User: How does this antibody Fv sit on its target, a phage protein from Cyanophyceae?

Starting design: VH: QVQLVQSGAEVKKPGSSVKVSCKASGGIFRRNVFSWVRQAPGQGLEWMGGIIVMLDIPNYAQKFQGRVTITADESTSTAYMELSSLRSEDTAVYYCARVDPSESGEYEIWGQGTMVTVSS VL: DIQMTQSPSTLSASVGDRVTITCRASRDISFFFAWYQQKPGKAPKLLIYLASILQSGVPSRFSGSGSGTEFTLTISSLQPDDFATYYCQQELVSPPGTFGGGTKVEIK

Target: MKQATIEALELAYLQLRRLCEDLYSASEIALDNDDFDDAVFLQSQADKLFEEAINLEYIISEQEAQ

Co-folded model of the target and the binder:
């Protein structure tokens, strides 16, 4: 994989981490307001983004090991 | 607000096993990535393994592969590390640490440590 | 496992000195890298994560730099509270997150 592509993935990883935090924070706010269905929905979406961040970290690590 | 409380000190005989618990209070347990780190007296930090709670995927340092088992129980918000076939060289303080990649203010926190002494 | 080679192992310095500690990974680990401070009898304390991001509550005299295989912790003006042992760590779930051997910063 070319270095420019790896750098793009690194930037995407950082942005994805930020989005995870934002959705988890929104879920906590919804929970504090007793909006339980919204809190569960936001957490579910944040969990998907978190899993993708972990997968991206693995991809970056594997490429840098080569 | 998030705290990690580890189980108490243990004295063990060679050849036995020890299971250390790490209870998380506060936060969202399934987001956690736990690490287990030990430190022998006067020595440096040694990473033993960890677990991604959301995926239920443990990972182990090669040195401990086959002797260590790391698990997480979401229902009790507790992570566990079990080390088998204990030797005197396993005498150390055992720490759990938690990483939450979505929290910038409390990104990583550590338990208080659990002293495990292996002696005949 | 990724090996983390930390240098120096011991460093003597005076209050006010600029201190630099270096860590090298056995292969490229991008920015998945952290610095810790540990004082005797206490758990390690995270200083810097993702190679350069300062943990909340850590003084701004601490900074981290590097990516790939070479990483540096800098203390711009050493304070009495900074005499401690410092560890680097590669923080990945695969491969395992190994620590460097440590750098003890002692009073000169």
């Amino acid at each position: 994989m070319k270095q420019a592509t790896i750098e793009a993935l690194e930037l995407a990883y950082l942005q994805l981490r930020r989005l995870c935090e934002d959705l988890y924070s929104a879920s906590e706010i919804a929970l504090d307001n007793d909006d339980f269905d919204d809190a569960v929905f936001l957490q579910s979406q944040a969990d998907k983004l978190f899993e993708e961040a972990i997968n991206l970290e693995y991809i970056i690590s594997e490429q840098e090991a080569q | 607000q998030v705290q990690l409380v580890q189980s108490g000190a243990e004295v063990k005989k060679p050849g036995s096993s020890v299971k250390v618990s790490c209870k998380a209070s506060g936060g969202i347990f399934r987001r956690n990535v736990f690490s287990w780190v030990r430190q022998a007296p006067g020595q440096g930090l040694e990473w033993m393994g960890g677990i991604i709670v959301m995926l239920d995927i443990p990972n182990y340092a090669q040195k401990f592969q086959g002797r260590v088992t790391i698990t997480a129980d979401e229902s009790t918000s507790t992570a566990y590390m079990e080390l088998s076939s204990l030797r005197s060289e396993d005498t150390a303080v055992y720490y759990c640490a938690r990483v939450d990649p979505s929290e910038s203010g409390e990104y990583e926190i550590w338990g208080q440590g659990t002293m495990v002494t292996v002696s005949s | 496992d990724i090996q983390m080679t930390q240098s120096p192992s011991t460093l003597s310095a005076s209050v006010g000195d600029r201190v630099t500690i270096t860590c090298r990974a056995s292969r490229d680990i991008s920015f998945f890298f952290a610095w810790y401070q540990q004082k005797p009898g206490k758990a390690p304390k995270l200083l810097i994560y993702l190679a350069s991001i300062l943990q909340s509550g850590v003084p701004s005299r601490f900074s981290g730099s590097g990516s790939g295989t070479e990483f540096t912790l800098t203390i711009s003006s050493l304070q009495p509270d900074d005499f401690a042992t410092y560890y680097c760590q590669q923080e990945l779930v695969s491969p395992p997150g190994t620590f460097g051997g440590g750098t003890k910063v002692e009073i000169k």

Advisor: The prediction cannot place it on the target with confidence. Every structure and binding verdict here is computed, not measured. Numbering is sequential along each chain; binder residues are marked VH or VL.

User: What does VH M54L do?

Advisor: This CDR-H2 methionine has no reliable contacts to describe. The edit is predicted to improve binding and becomes the running best. Leucine packs against target F50; its branched, less flexible side chain may suit that aromatic surface.

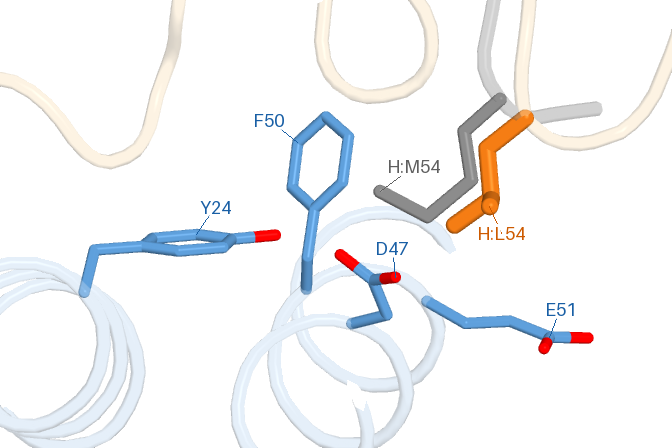
VH M54L near target Y24, D47, F50 and E51, with the old side chain gray, the new one orange and the target blue. Throughout, dashed lines are the polar contacts of just the one model drawn; the description keeps to bonds found in a majority of the models.

User: And VL F31L?

Advisor: This CDR-L1 phenylalanine rests against target E10, Y13 and L14. Predicted binding is weaker, so it stays. The variant's placement is uncertain, perhaps because leucine covers less of that helical patch.

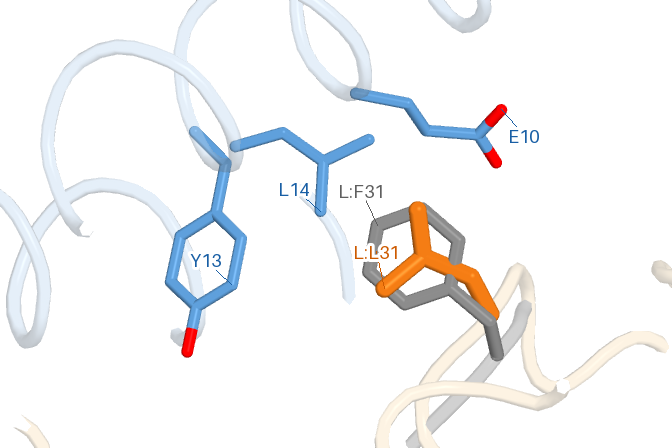
VL F31L beside target E10, Y13 and L14.

User: What about VL S30R?

Advisor: The CDR-L1 serine hydrogen-bonds to target E10. The calculation disfavors the edit, and it is dropped. No dependable pose emerges; arginine complements glutamate's charge but may be too long here.

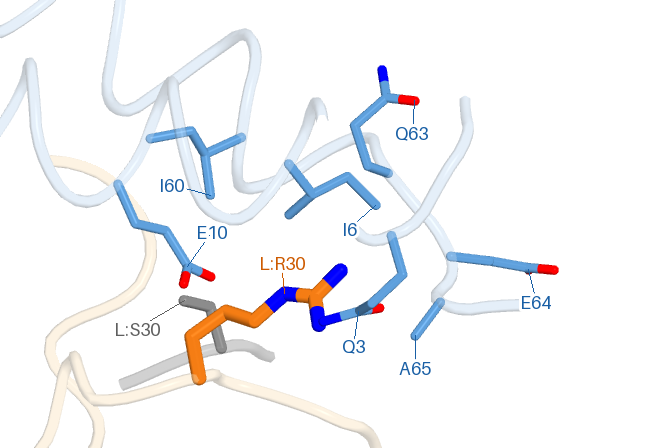
VL S30R with target I6, E10, I60 and Q63.

User: How does VL F31W fare?

Advisor: It replaces the ring lying against target E10, Y13 and L14. This is predicted to impair binding, so phenylalanine remains. The pose becomes unreliable, suggesting that size and shape matter beyond aromatic character.

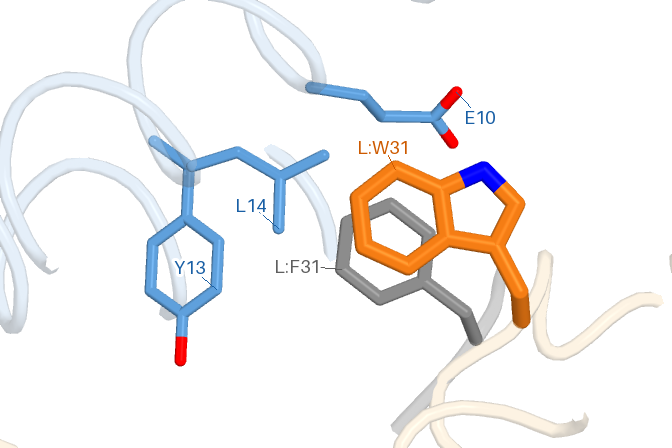
VL F31W beside target E10, Y13 and L14.

User: What if VH P101W, VL D28Y and VL F32V come together?

Advisor: In CDR-H3, VH P101 touches target R17 and F50, with a backbone hydrogen bond to R17. In CDR-L1, VL D28 sits against the like-charged target E64, and VL F32 meets target Y13, E57 and I60. Predicted binding is weaker, and none is kept. The pose is uncertain; crowding by tryptophan or loss of the phenylalanine ring could contribute.

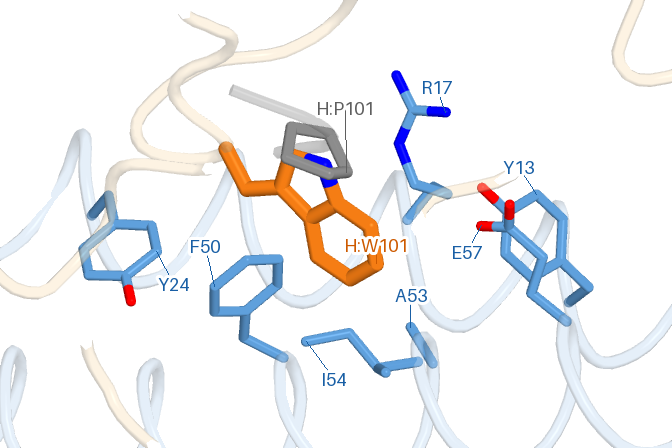
VH P101W, overlaid on the earlier pose, near target R17, F50 and I54.

User: And VH R31Q?

Advisor: This CDR-H1 arginine lies against target Y24 and F50. The calculation strongly disfavors the edit, so arginine stays. The variant has no clear placement; glutamine may lack the reach and positive charge that suit those rings.

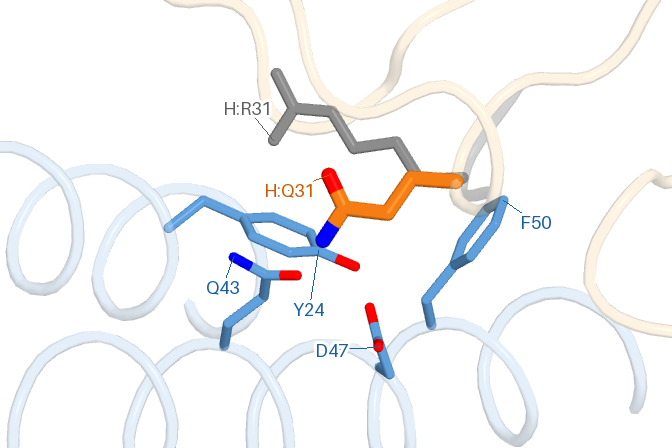
VH R31Q, overlaid on the earlier pose, near target Y24, Q43, D47 and F50.

User: What about VH R31M with VL D28Y and VL F31M?

Advisor: The arginine contacts target Y24 and F50, the aspartate target E64, and the phenylalanine target E10, Y13 and L14. The combination is predicted to impair binding and is discarded. No trustworthy pose remains. Losing the positive charge or the ring might matter, but the effects cannot be separated.

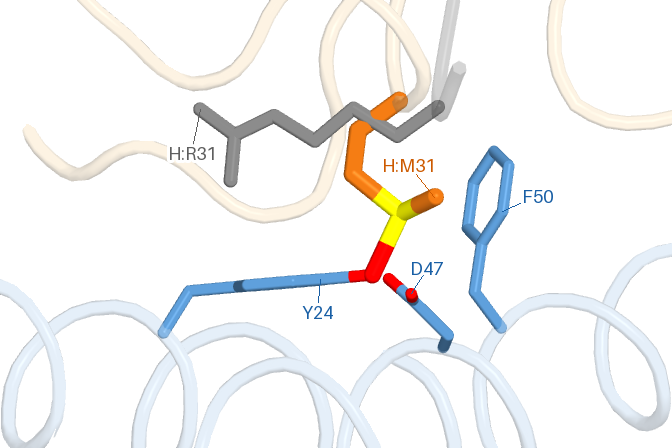
VH R31M with target Y24, D47 and F50.

User: What does VL S30Y do?

Advisor: It replaces the serine bonded to target E10. Predicted binding is much weaker, leaving the running best unchanged. The placement is unresolved; tyrosine retains a hydroxyl but probably holds it too far out.

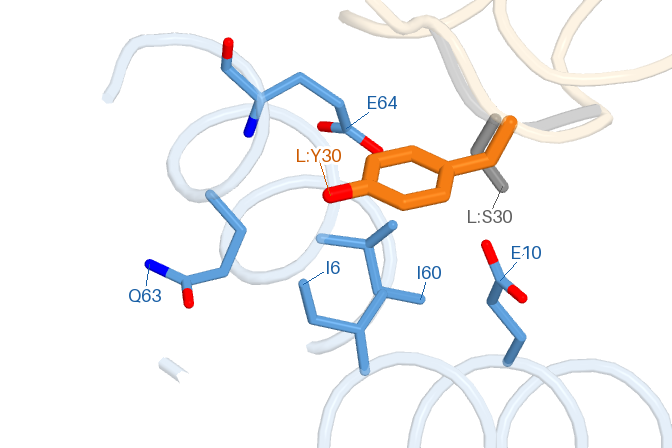
VL S30Y, overlaid on the earlier pose, near target I6, E10, I60 and Q63.

User: And VH E103K, VH S104P and VL P95K together?

Advisor: In CDR-H3, VH E103 grazes target R17 and E21, while VH S104 hydrogen-bonds to target E21 through backbone and side chain. VL P95, in CDR-L3, has no lasting contact. The calculation favors this variant, and all three edits join the running best.

VH K103 forms a salt bridge with target E28, and VH P104 only brushes target E21. VL K95 lies against target Y58 and pairs with target E62. New hydrogen bonds link VH Y107 to target R17 and VL S94 to target E57, while VH P101 loses target R17 and VH S102 loses target C20. The lysines plausibly suit this acidic surface, though no single edit can take credit.

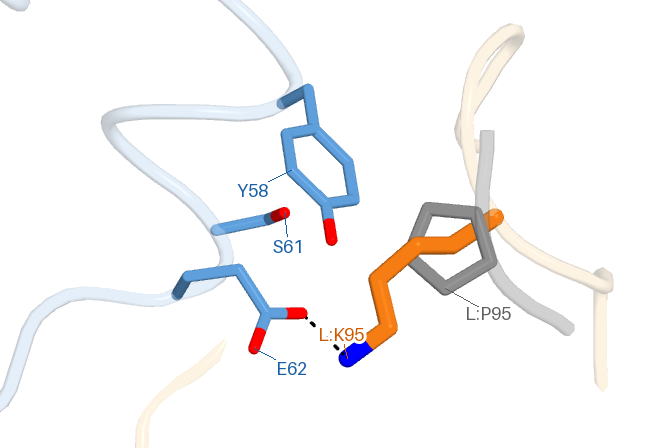
VL P95K with target Y58, S61 and E62.

User: How about VH P101V?

Advisor: The proline now touches only target F50. Predicted binding is stronger, so the edit is carried forward. Valine reaches both target R17 and F50, although VH K103 loses its salt bridge to target E28. A compact, branched side chain may fill this space without crowding it.

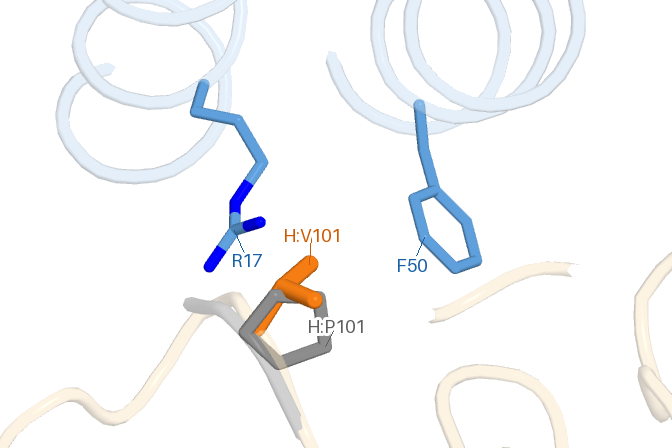
VH P101V beside target R17 and F50.

User: What happens with VL S30W?

Advisor: Serine still hydrogen-bonds to target E10. The edit is predicted to impair binding greatly and is dropped. Tryptophan touches target E10, I60, S61 and Q63, but the hydrogen bond disappears, as does a salt bridge between VH R31 and target E28. Added bulk apparently cannot replace those polar interactions.

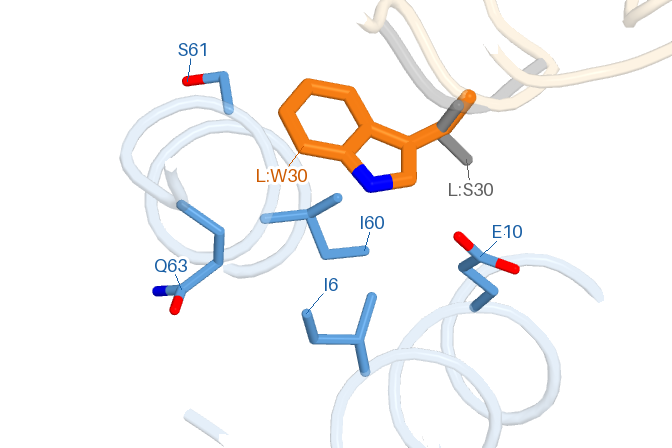
VL S30W with target E10, I60, S61 and Q63.

User: And VH P104K?

Advisor: This proline now rests on target E21. Predicted binding is about the same, so proline stays. Lysine keeps that contact and adds a salt bridge to target D22, but VH Y107 loses its hydrogen bond to target R17. The changes may cancel.

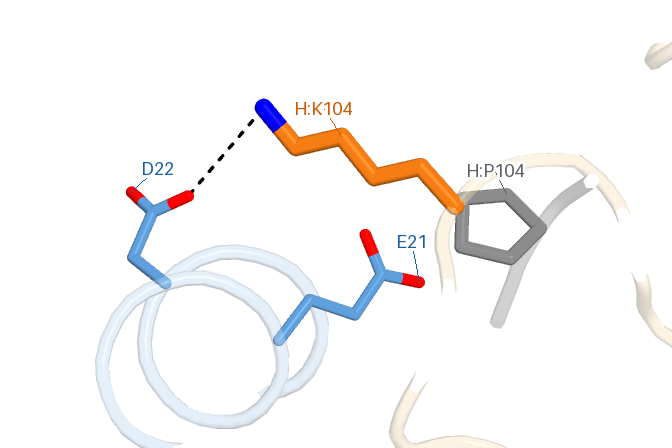
VH P104K beside target E21 and D22.

User: What does VH N32L do?

Advisor: This CDR-H1 asparagine has no consistent target contact. The edit is favored by the calculation and enters the running best. Leucine makes no steady contact either, though VH Y107 now packs against target R17. The contacts do not clearly explain the gain; an indirect effect on loop shape is possible.

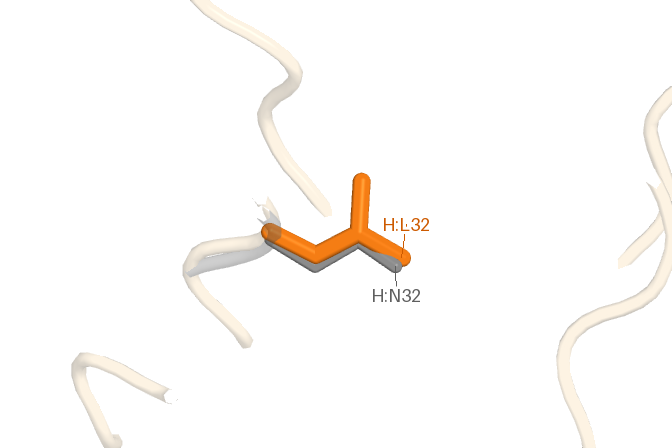
VH N32L, with no target residue close enough to draw.

User: What about VH R30H, VH R31Y and VL L92P?

Advisor: In CDR-H1, VH R30 forms a salt bridge with target D47. VH R31 touches target Y24, pairs with target E28 and hydrogen-bonds to target Q43. VL L92, in CDR-L3, meets target E57 and S61. Predicted binding is far weaker, and none is retained.

Histidine touches target Q43 and D47, hydrogen-bonding to the latter; tyrosine keeps target Y24 and Q43. Both salt bridges vanish, and proline makes no steady contact. VL V93 loses its backbone hydrogen bond to target E57 and VH Y107 its packing against target R17, although VL K95 gains packing against target E62. Lost charge and a distorted CDR-L3 could both contribute.

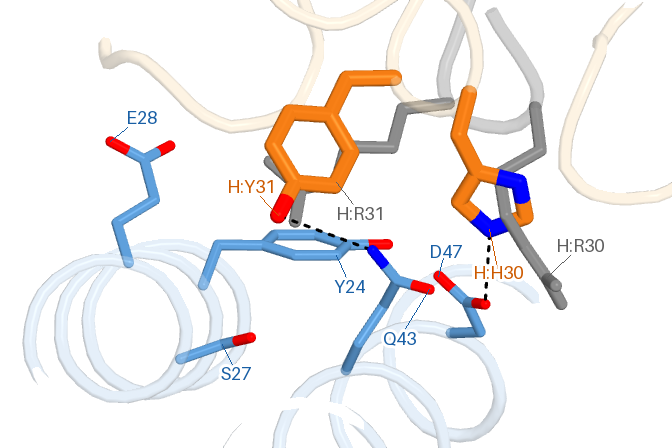
VH R31Y and VH R30H with target Y24, E28, Q43 and D47.

User: How does VL F31L fare on this running best?

Advisor: Phenylalanine still spans target E10, Y13 and L14. The calculation again disfavors the edit, so it is dropped. Leucine keeps target E10 and L14 but misses Y13, suggesting that contact between the rings matters.

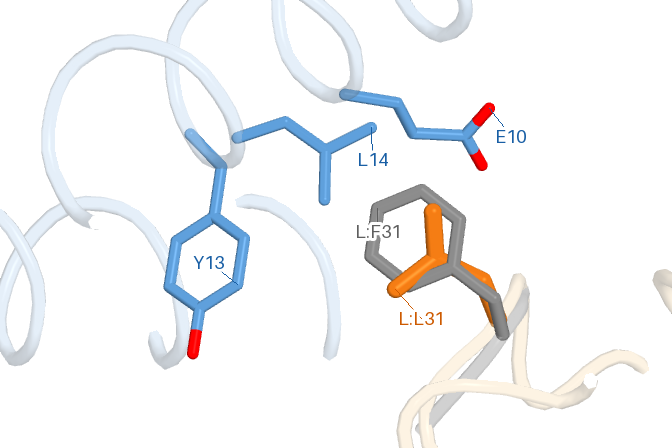
VL F31L near target E10, Y13 and L14.

User: And VL D28Y alone?

Advisor: The aspartate now only skims target Q63. Predicted binding is essentially unchanged, and the running best stands. Tyrosine touches target I6 and hydrogen-bonds to target E10; the contacts do not explain why this brings no gain.

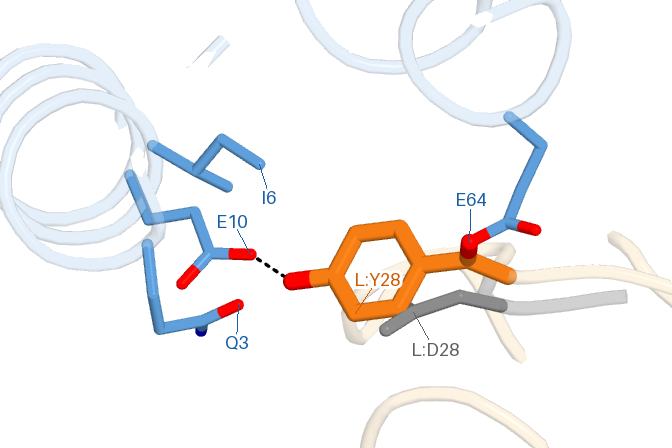
VL D28Y with target Q3, I6, E10 and E64.

User: Which design is best overall?

Advisor: The one carrying VH N32L, M54L, P101V, E103K and S104P, plus VL P95K. Its predicted binding is far stronger than the starting design's, with moderate confidence in the interface.

Final design: VH: QVQLVQSGAEVKKPGSSVKVSCKASGGIFRRLVFSWVRQAPGQGLEWMGGIIVLLDIPNYAQKFQGRVTITADESTSTAYMELSSLRSEDTAVYYCARVDVSKPGEYEIWGQGTMVTVSS VL: DIQMTQSPSTLSASVGDRVTITCRASRDISFFFAWYQQKPGKAPKLLIYLASILQSGVPSRFSGSGSGTEFTLTISSLQPDDFATYYCQQELVSKPGTFGGGTKVEIK

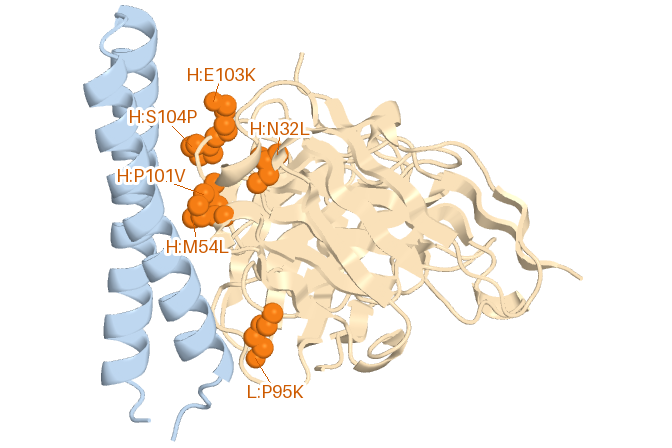
The final complex, with the target pale blue, the binder pale orange and the changed side chains as orange spheres.

User: What does this target want from a binder?

Advisor: The predictions favor compact hydrophobic side chains against its helices: VH L54 and VH V101 on target F50, with VH I52 and VL V93 on target I54. They favor phenylalanine at VL 31 against target Y13, which VL F32 also touches, and a small hydrogen-bonding serine at VL 30 facing target E10.

Around these, the favored design places positive charges opposite acids: VH R30 with target D47, VH R31 with target E28 and VL K95 with target E62. VL L92, V93 and S94 hold target E57 through packing and hydrogen bonds. Leucine is also favored at VH 32, despite lacking steady contact.

The predictions argue against bulk at VL 30, leucine or tryptophan at VL 31, and giving up VH R31. An extra salt bridge or hydrogen bond does not by itself ensure stronger predicted binding.